A leucine on one of the target's helices offered a hydrophobic foothold at one end of the site, which ran on past valines and glutamates to a loop with accessible backbone. The target was a putative acetyltransferase from Nitrincola, and the binder was a helical miniprotein of 81 residues. Nothing here was measured in an experiment: structures and binding effects alike were computed predictions.

Target sequence: MAGLPSVRRMVLQDLVSVVEIQAMCYTEVVLESIESLASKLAVSPETCFVACEGEKVVGYLLALPWTSSAPPELNRVNDQACKEPDCVYLHDLAVSPYARKTGAGQLLVRQFLTTSEEFGFSRATLTAVQGSQAYWQRYGFCPVTPSDTLKRKLASYGEEAVFMKYGD

Starting binder: DEAEVRATLAKLRRLRRRVSGEEREAVEVMIELLEVAPDLKLGPFFDRIGRIAEANGNRLPESDRRLARIGGRIDRAIQAQ

Predicted structure:
């Protein structure tokens, strides 16, 4: 087995590898477009990362500053920064099936949390789908009891979607 | 190199004025990609998207499938000049 993957900032050239990993990991949904991914990277390059084995991208994490009240709209081109961000929103995390059990996901999440603290936000948020809540709870994310407004926004994520927060 | 990227961008900007619809959309994305990432090799980039499209069909958004098809063709034509 190769040594631990390295983590670095994502660059535009990585986006095809990101789509490739998404295709392997998300089998029942329409994948996010290159344009949508590029818009998130352009808004917040400092909060988007890849995990690499040598030069091969084997995992990624997309995040952006956002409001802690609700998730962003799915599959939208985000060509404007959030006006009054109070958290870093973890948009997506995935690891190639061929690199599972290498610690790539853990390294990516730890980099995200470290970066969120360095940005000075006291909290991070995400939307857990398809039974992933327990995974995020291990990192200290806790479910948020949704308001009526949040319930409506979560509907587009699926019936089992749970908005979660880390920190204060 | 910088000279090659500048020449490719000039060709793309001229082409943008002469095309419409899906072709113009592809040219605009190609220009944006090179402006943000001048070292990006557009040919290999679109080839990889094309292979992902073959493997995944309409799970890959139509904009990406179109970009791979049309962008690849345009890139090959420009590089042949």

In the starting model, that leucine, target L12, met binder L33, V36 and A37, while binder L40 lay against target Q13. The binder's third helix covered target V16, V19 and E20. Farther along, binder R59, P61 and D64 engaged the target's loop from Y26 to S33 and the adjoining I34. Each round made one swap in the binder and compared it with the working design, the best up to that point.

Round 1 tried F45H, which was predicted to impair binding severely. Binder F45, in the third helix, had rested against target V16, and with histidine the binder could not be placed reliably on the target. A smaller, more polar ring was probably a poor partner for the valine's methyl groups. The starting sequence remained the working design.

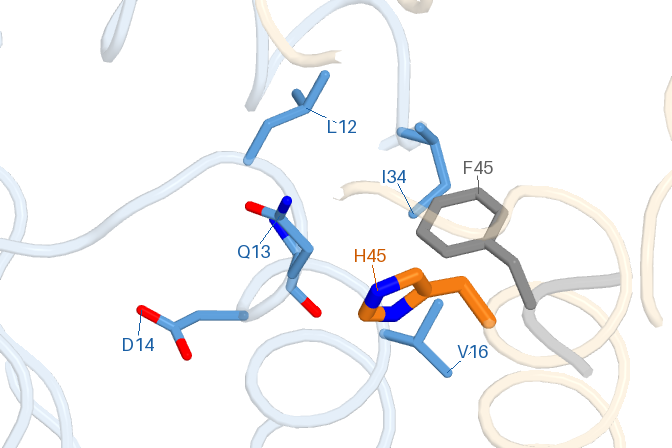
F45H laid onto the earlier design's pose near target L12, Q13, V16 and I34, with the old side chain gray, the new one orange and target residues blue. Only one of the repeated predictions is pictured each time, with dashes for its possible hydrogen bonds; some don't hold up in repeat predictions, and the text doesn't count them.

At the same position, F45L was predicted to impair binding in round 2. Leucine still reached target V16, but binder L33 lost touch with target L12, and binder R59 lost its hydrogen bond to the backbone of target V29. Hydrophobicity alone seemed insufficient, perhaps because the broad phenyl ring helped set how the binder sat. F45 stayed.

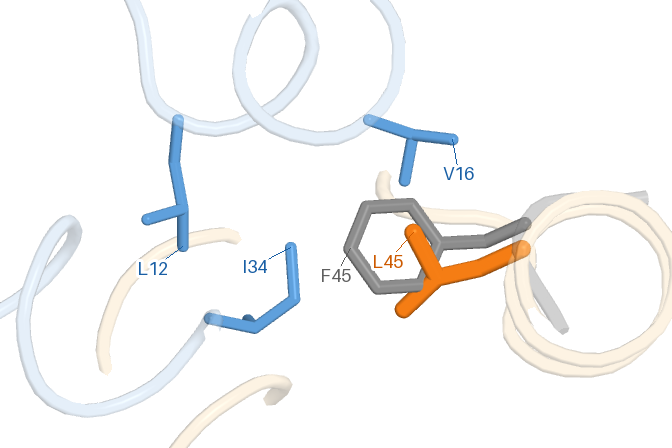
F45L with target L12, V16 and I34.

Round 3 brought P61N and a prediction of impaired binding. The proline, in the loop before the binder's fourth helix, had lain against target V30, L31 and S33. Asparagine kept S33 and hydrogen-bonded to the L31 backbone, but gave up the nonpolar contacts with V30 and L31. Binder R59 again lost its bond to target V29. The new hydrogen bond apparently could not replace proline's packing and stiffness, so P61 was retained.

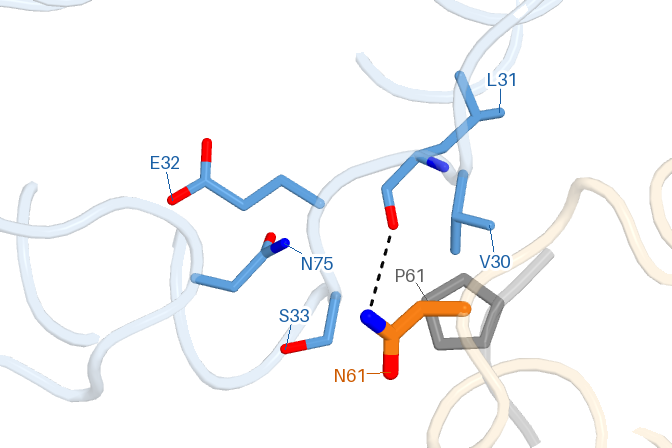
P61N beside target V30, L31, E32 and S33.

In round 4, R48E was predicted to improve binding. Binder R48, in the third helix, had touched target V16, hydrogen-bonded to S17 and formed a salt bridge with E20. Glutamate kept only the V16 contact, but binder R51 took over the bridge to E20, and binder F45 gained contact with target I34. Removing one of the neighboring arginines may have let the other pair more comfortably. The contacts did not fully explain the gain, since binder R59 lost its bond to target V29 and binder E32 moved near the like-charged target E35. R48E entered the working design.

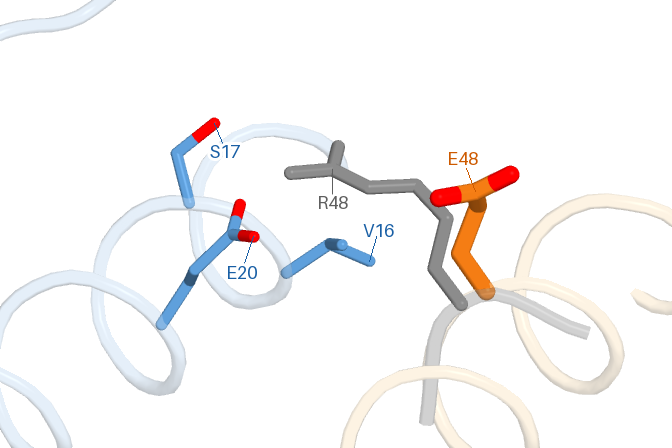
R48E with target V16, S17 and E20.

A26V, in round 5, left predicted binding about the same. Neither alanine nor valine at this position in the binder's second helix made lasting contact with the target, so the extra hydrophobic bulk had nothing there to cover. The swap was not kept.

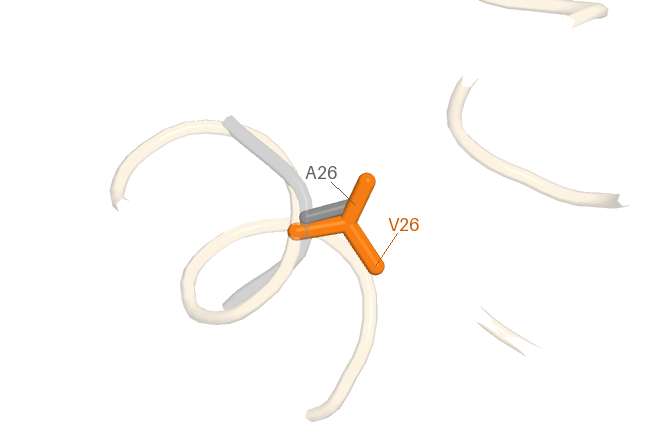
A26V, with no target residue close enough to draw.

Round 6 tested D1S, with essentially no change in predicted binding. The binder's first residue stayed clear of the target as either aspartate or serine, and its charge seemed to matter little. The working design kept D1.

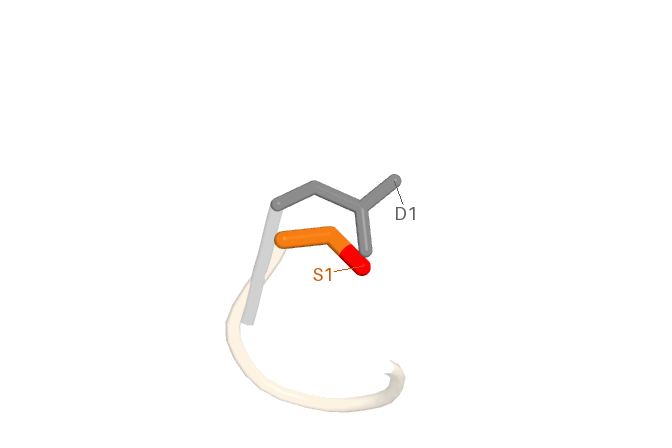
D1S, with no target residue within drawing range.

For I52T, in round 7, the prediction was sharply impaired binding. Binder I52, in the third helix, had leaned on target V16 and E20, and the threonine variant yielded no dependable arrangement of the complex. Threonine kept the branching but brought a hydroxyl into a largely nonpolar contact, where burying it was probably costly. I52 stayed.

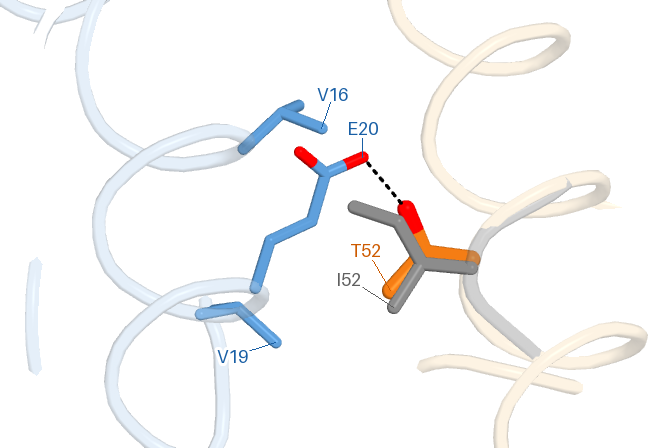
I52T with target V16, V19 and E20.

The round 8 swap, L40I, was predicted to impair binding. Both side chains lay against target Q13 from the loop between the binder's second and third helices, so the contacts did not account for the difference. Branching next to the backbone may have suited this loop less well. Leucine was retained.

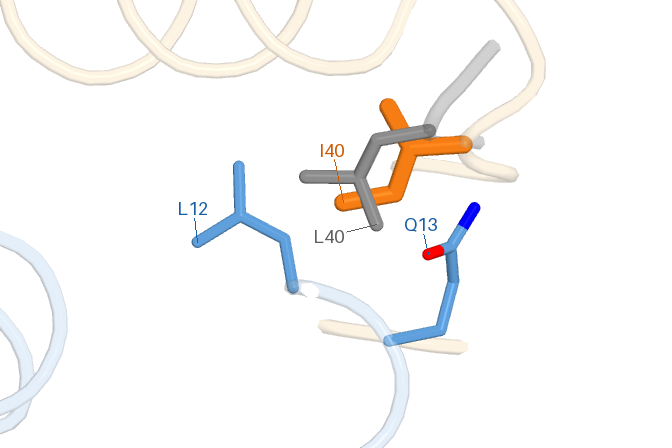
L40I next to target L12 and Q13.

A37V followed in round 9 and was predicted to impair binding greatly. Binder A37, just past the second helix, had sat against target L12. With valine, the model no longer settled on a trustworthy binding position. The likely reading was that a methyl group already filled the space, and a branched side chain crowded either L12 or the binder's own loop. A37 remained.

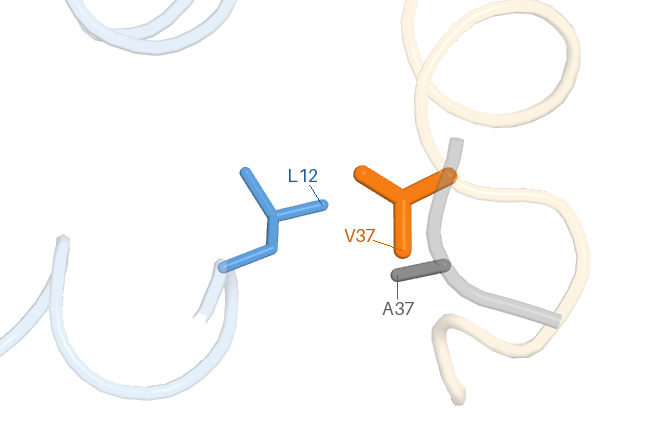
A37V with target L12.

Round 10 introduced L33W, which was predicted to improve binding. From the binder's second helix, leucine had reached only target L12, whereas tryptophan extended across L12, I34 and A38. Its broad ring plausibly covered a hydrophobic patch that leucine had been too small to span. Binder E32 also drew away from target E35, although binder F45 lost contact with target I34 and binder I49 with target V16. The working design now carried R48E and L33W.

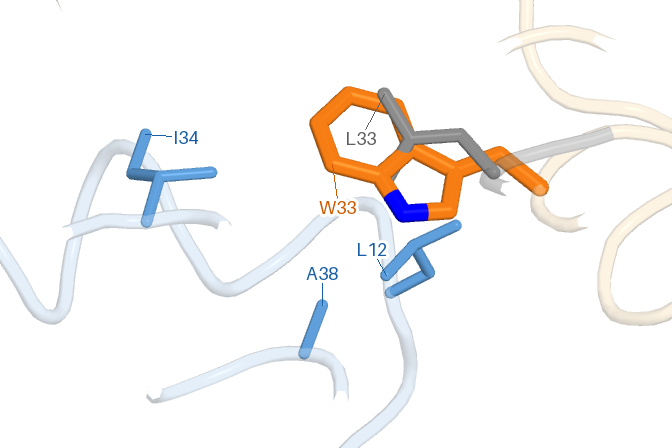
L33W with target L12, I34 and A38.

With N56H in round 11, binding was predicted to improve. The asparagine, late in the binder's third helix, had only grazed target A23, and histidine made a fuller contact with it. The neighbors shifted too: binder V29 met target E35, binder L60 met target V19, and binder F45 regained target I34. In exchange, binder R59 lost a backbone hydrogen bond with target L31, and binder P61 left target V30. A flat ring probably covered the small alanine better than an amide had. N56H joined the working design.

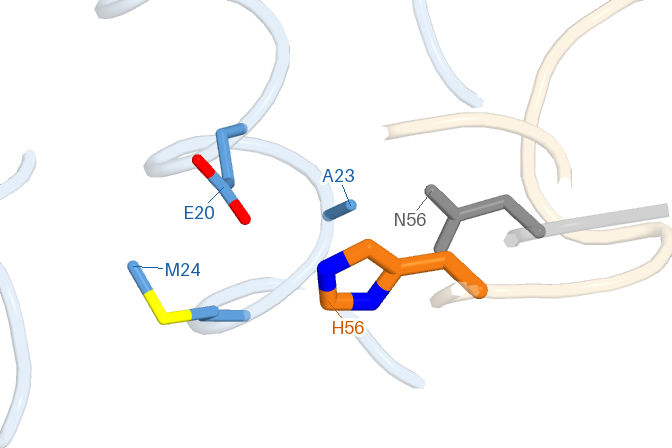
N56H near target E20, A23 and M24.

Round 12 made the swap I52V, and predicted binding was about unchanged. The shorter valine kept target E20 but no longer reached V16, while binder H56 gained a hydrogen bond to E20 that may have compensated. Valine and threonine have nearly the same shape, so the contrast with round 7 pointed to polarity more than size, though the working design had changed in between. I52 was kept.

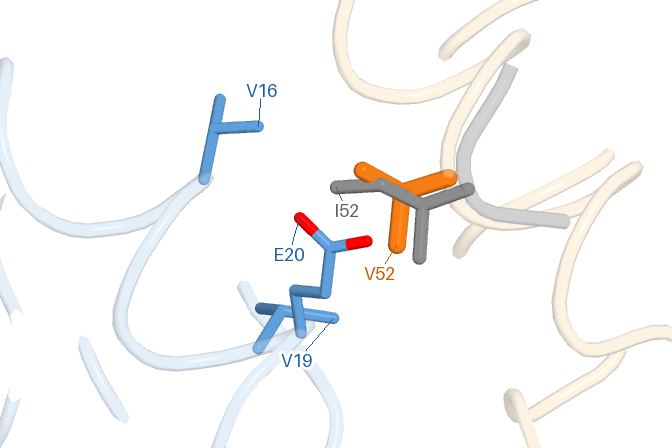
I52V with target V16, V19 and E20.

In round 13, L40Q was predicted to impair binding by a wide margin. Glutamine still touched target Q13 and also reached L12, but the adjacent binder D39 lost its hydrogen bond to Q13, and binder V29 left target E35. Binder R59 recovered its backbone bond with target L31. A polar amide was probably ill suited to lie against L12. Together with L40I, this suggested that both leucine's shape and its nonpolar character mattered, and L40 stayed.

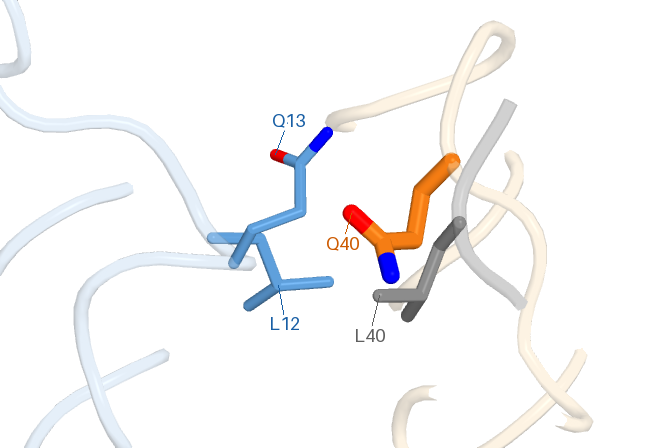
L40Q next to target L12 and Q13.

Binding was predicted to be impaired by R59N in round 14. From its loop, binder R59 had hydrogen-bonded to the backbone of target Y26 and stretched along T27 and L31. Asparagine made none of these contacts and only brushed target P45, outside the site, which suggested that the binder had shifted. The short amide seemed unable to match arginine's reach, and the swap was dropped.

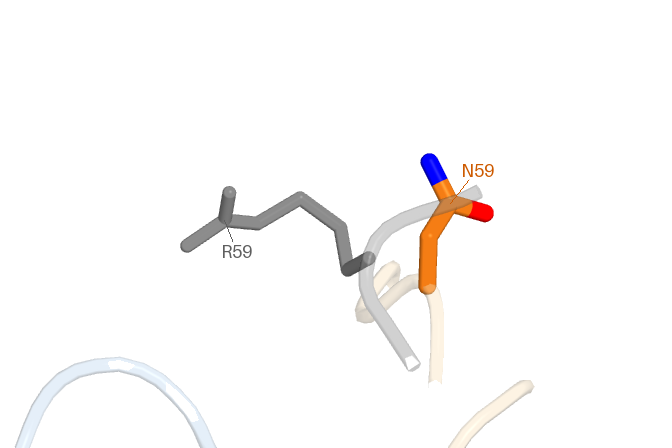
R59N, with the old binder laid onto the new pose and no target residue close enough to draw.

R6E, in round 15, had no appreciable effect on predicted binding. This position in the binder's first helix did not engage the target with either side chain, which probably explained why even a charge reversal was tolerated. The working design was left as it was.

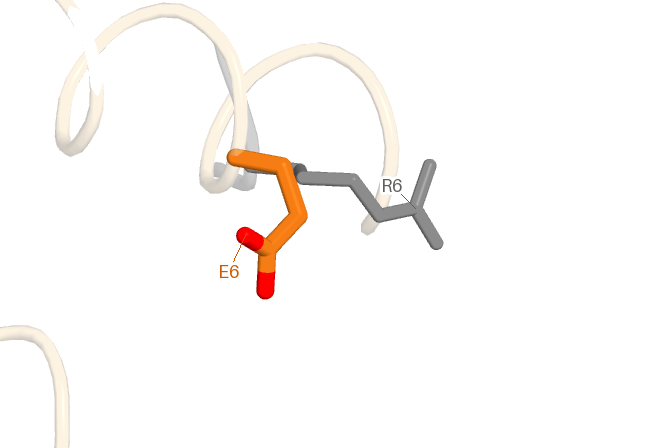
R6E, with no target residue near enough to show.

Round 16 tried E22D, and predicted binding held about level. The swap shortened an acidic side chain in the binder's second helix that had no persistent target partner before or after. It was not carried forward.

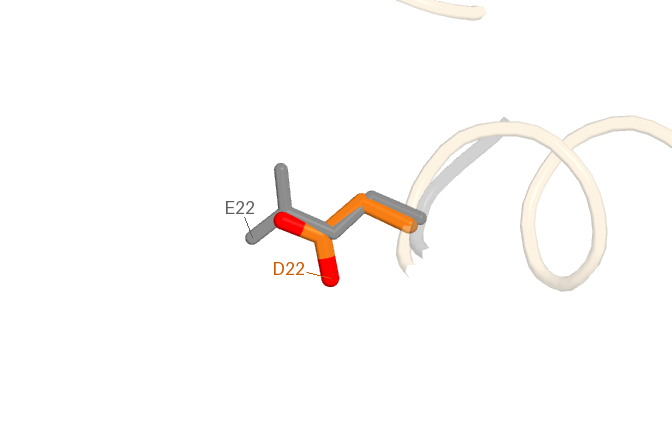
E22D, with no target residue within drawing range.

F45Y, the round 17 swap, was predicted to impair binding. Binder F45 by then touched target Q13, V16 and I34. Tyrosine kept those contacts and added a hydrogen bond to the backbone of target L12, but binder D39 lost its bond to Q13. Accommodating the hydroxyl may have cost more than the new bond returned. Like the histidine and leucine results, this favored a plain, nonpolar aromatic ring, and F45 remained.

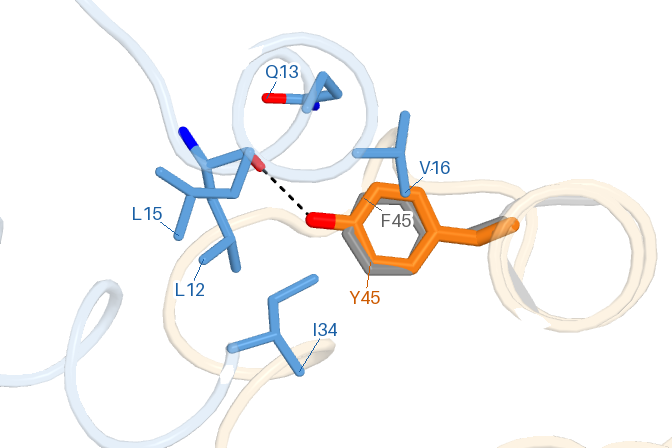
F45Y among target L12, Q13, L15, V16 and I34.

Round 18 tested W33E, which was predicted to impair binding drastically. Binder W33 had covered target L12, I34 and A38, and with glutamate no reliable bound structure emerged. The swap removed a large nonpolar surface and would have put a negative charge on a hydrophobic patch near target E35, both likely penalties. W33 was retained.

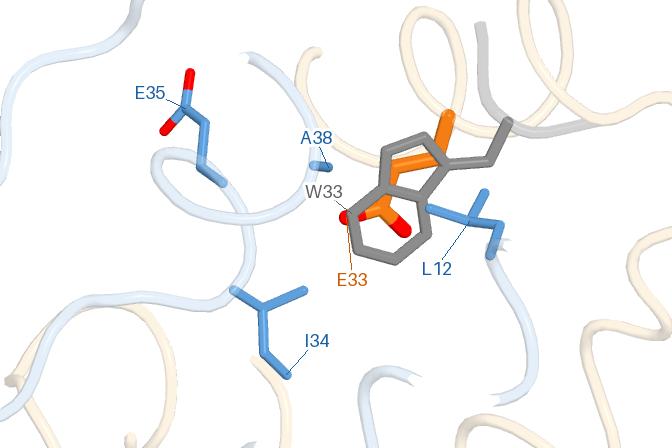
W33E with target L12, I34, E35 and A38.

The best design overall was the working design from round 11, carrying L33W, R48E and N56H. It was predicted to bind far better than the start, and its interface was modelled with confidence.

Final binder: DEAEVRATLAKLRRLRRRVSGEEREAVEVMIEWLEVAPDLKLGPFFDEIGRIAEAHGNRLPESDRRLARIGGRIDRAIQAQ

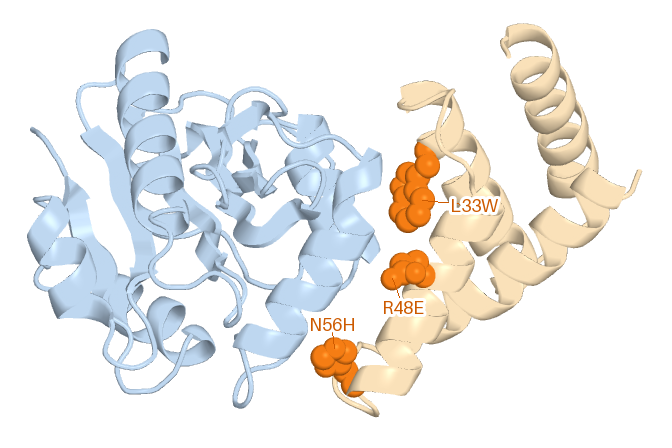
The whole final complex, with the target pale blue, the binder pale orange and the side chains that differ from the start as orange spheres.

For this target, the predictions favored closely fitted nonpolar cover over L12, V16, I34 and A38. On the binder, that meant a large tryptophan at 33, a small alanine at 37, leucine at 40, phenylalanine at 45, and isoleucine or valine at 52. Around this core, they favored histidine at 56 against target A23, and a long arginine at 59 and a proline at 61 along the target's loop. Glutamate was preferred to arginine at 48, with binder R51 supplying the salt bridge to target E20. The acid itself ended up near E20, so its charge was not clearly the benefit. Binder D39 and D64 hydrogen-bonded to target Q13 and the I34 backbone, but were never varied.

The predictions argued against polar or charged replacements at binder positions 33, 40, 45 and 52, added bulk at 37, and asparagine at 59 or 61. Even nonpolar substitutes fell short at 40 and 45, and a new hydrogen bond did not rescue the swaps at 45 or 61. Swaps away from the interface, at 1, 6, 22 and 26, made little predicted difference.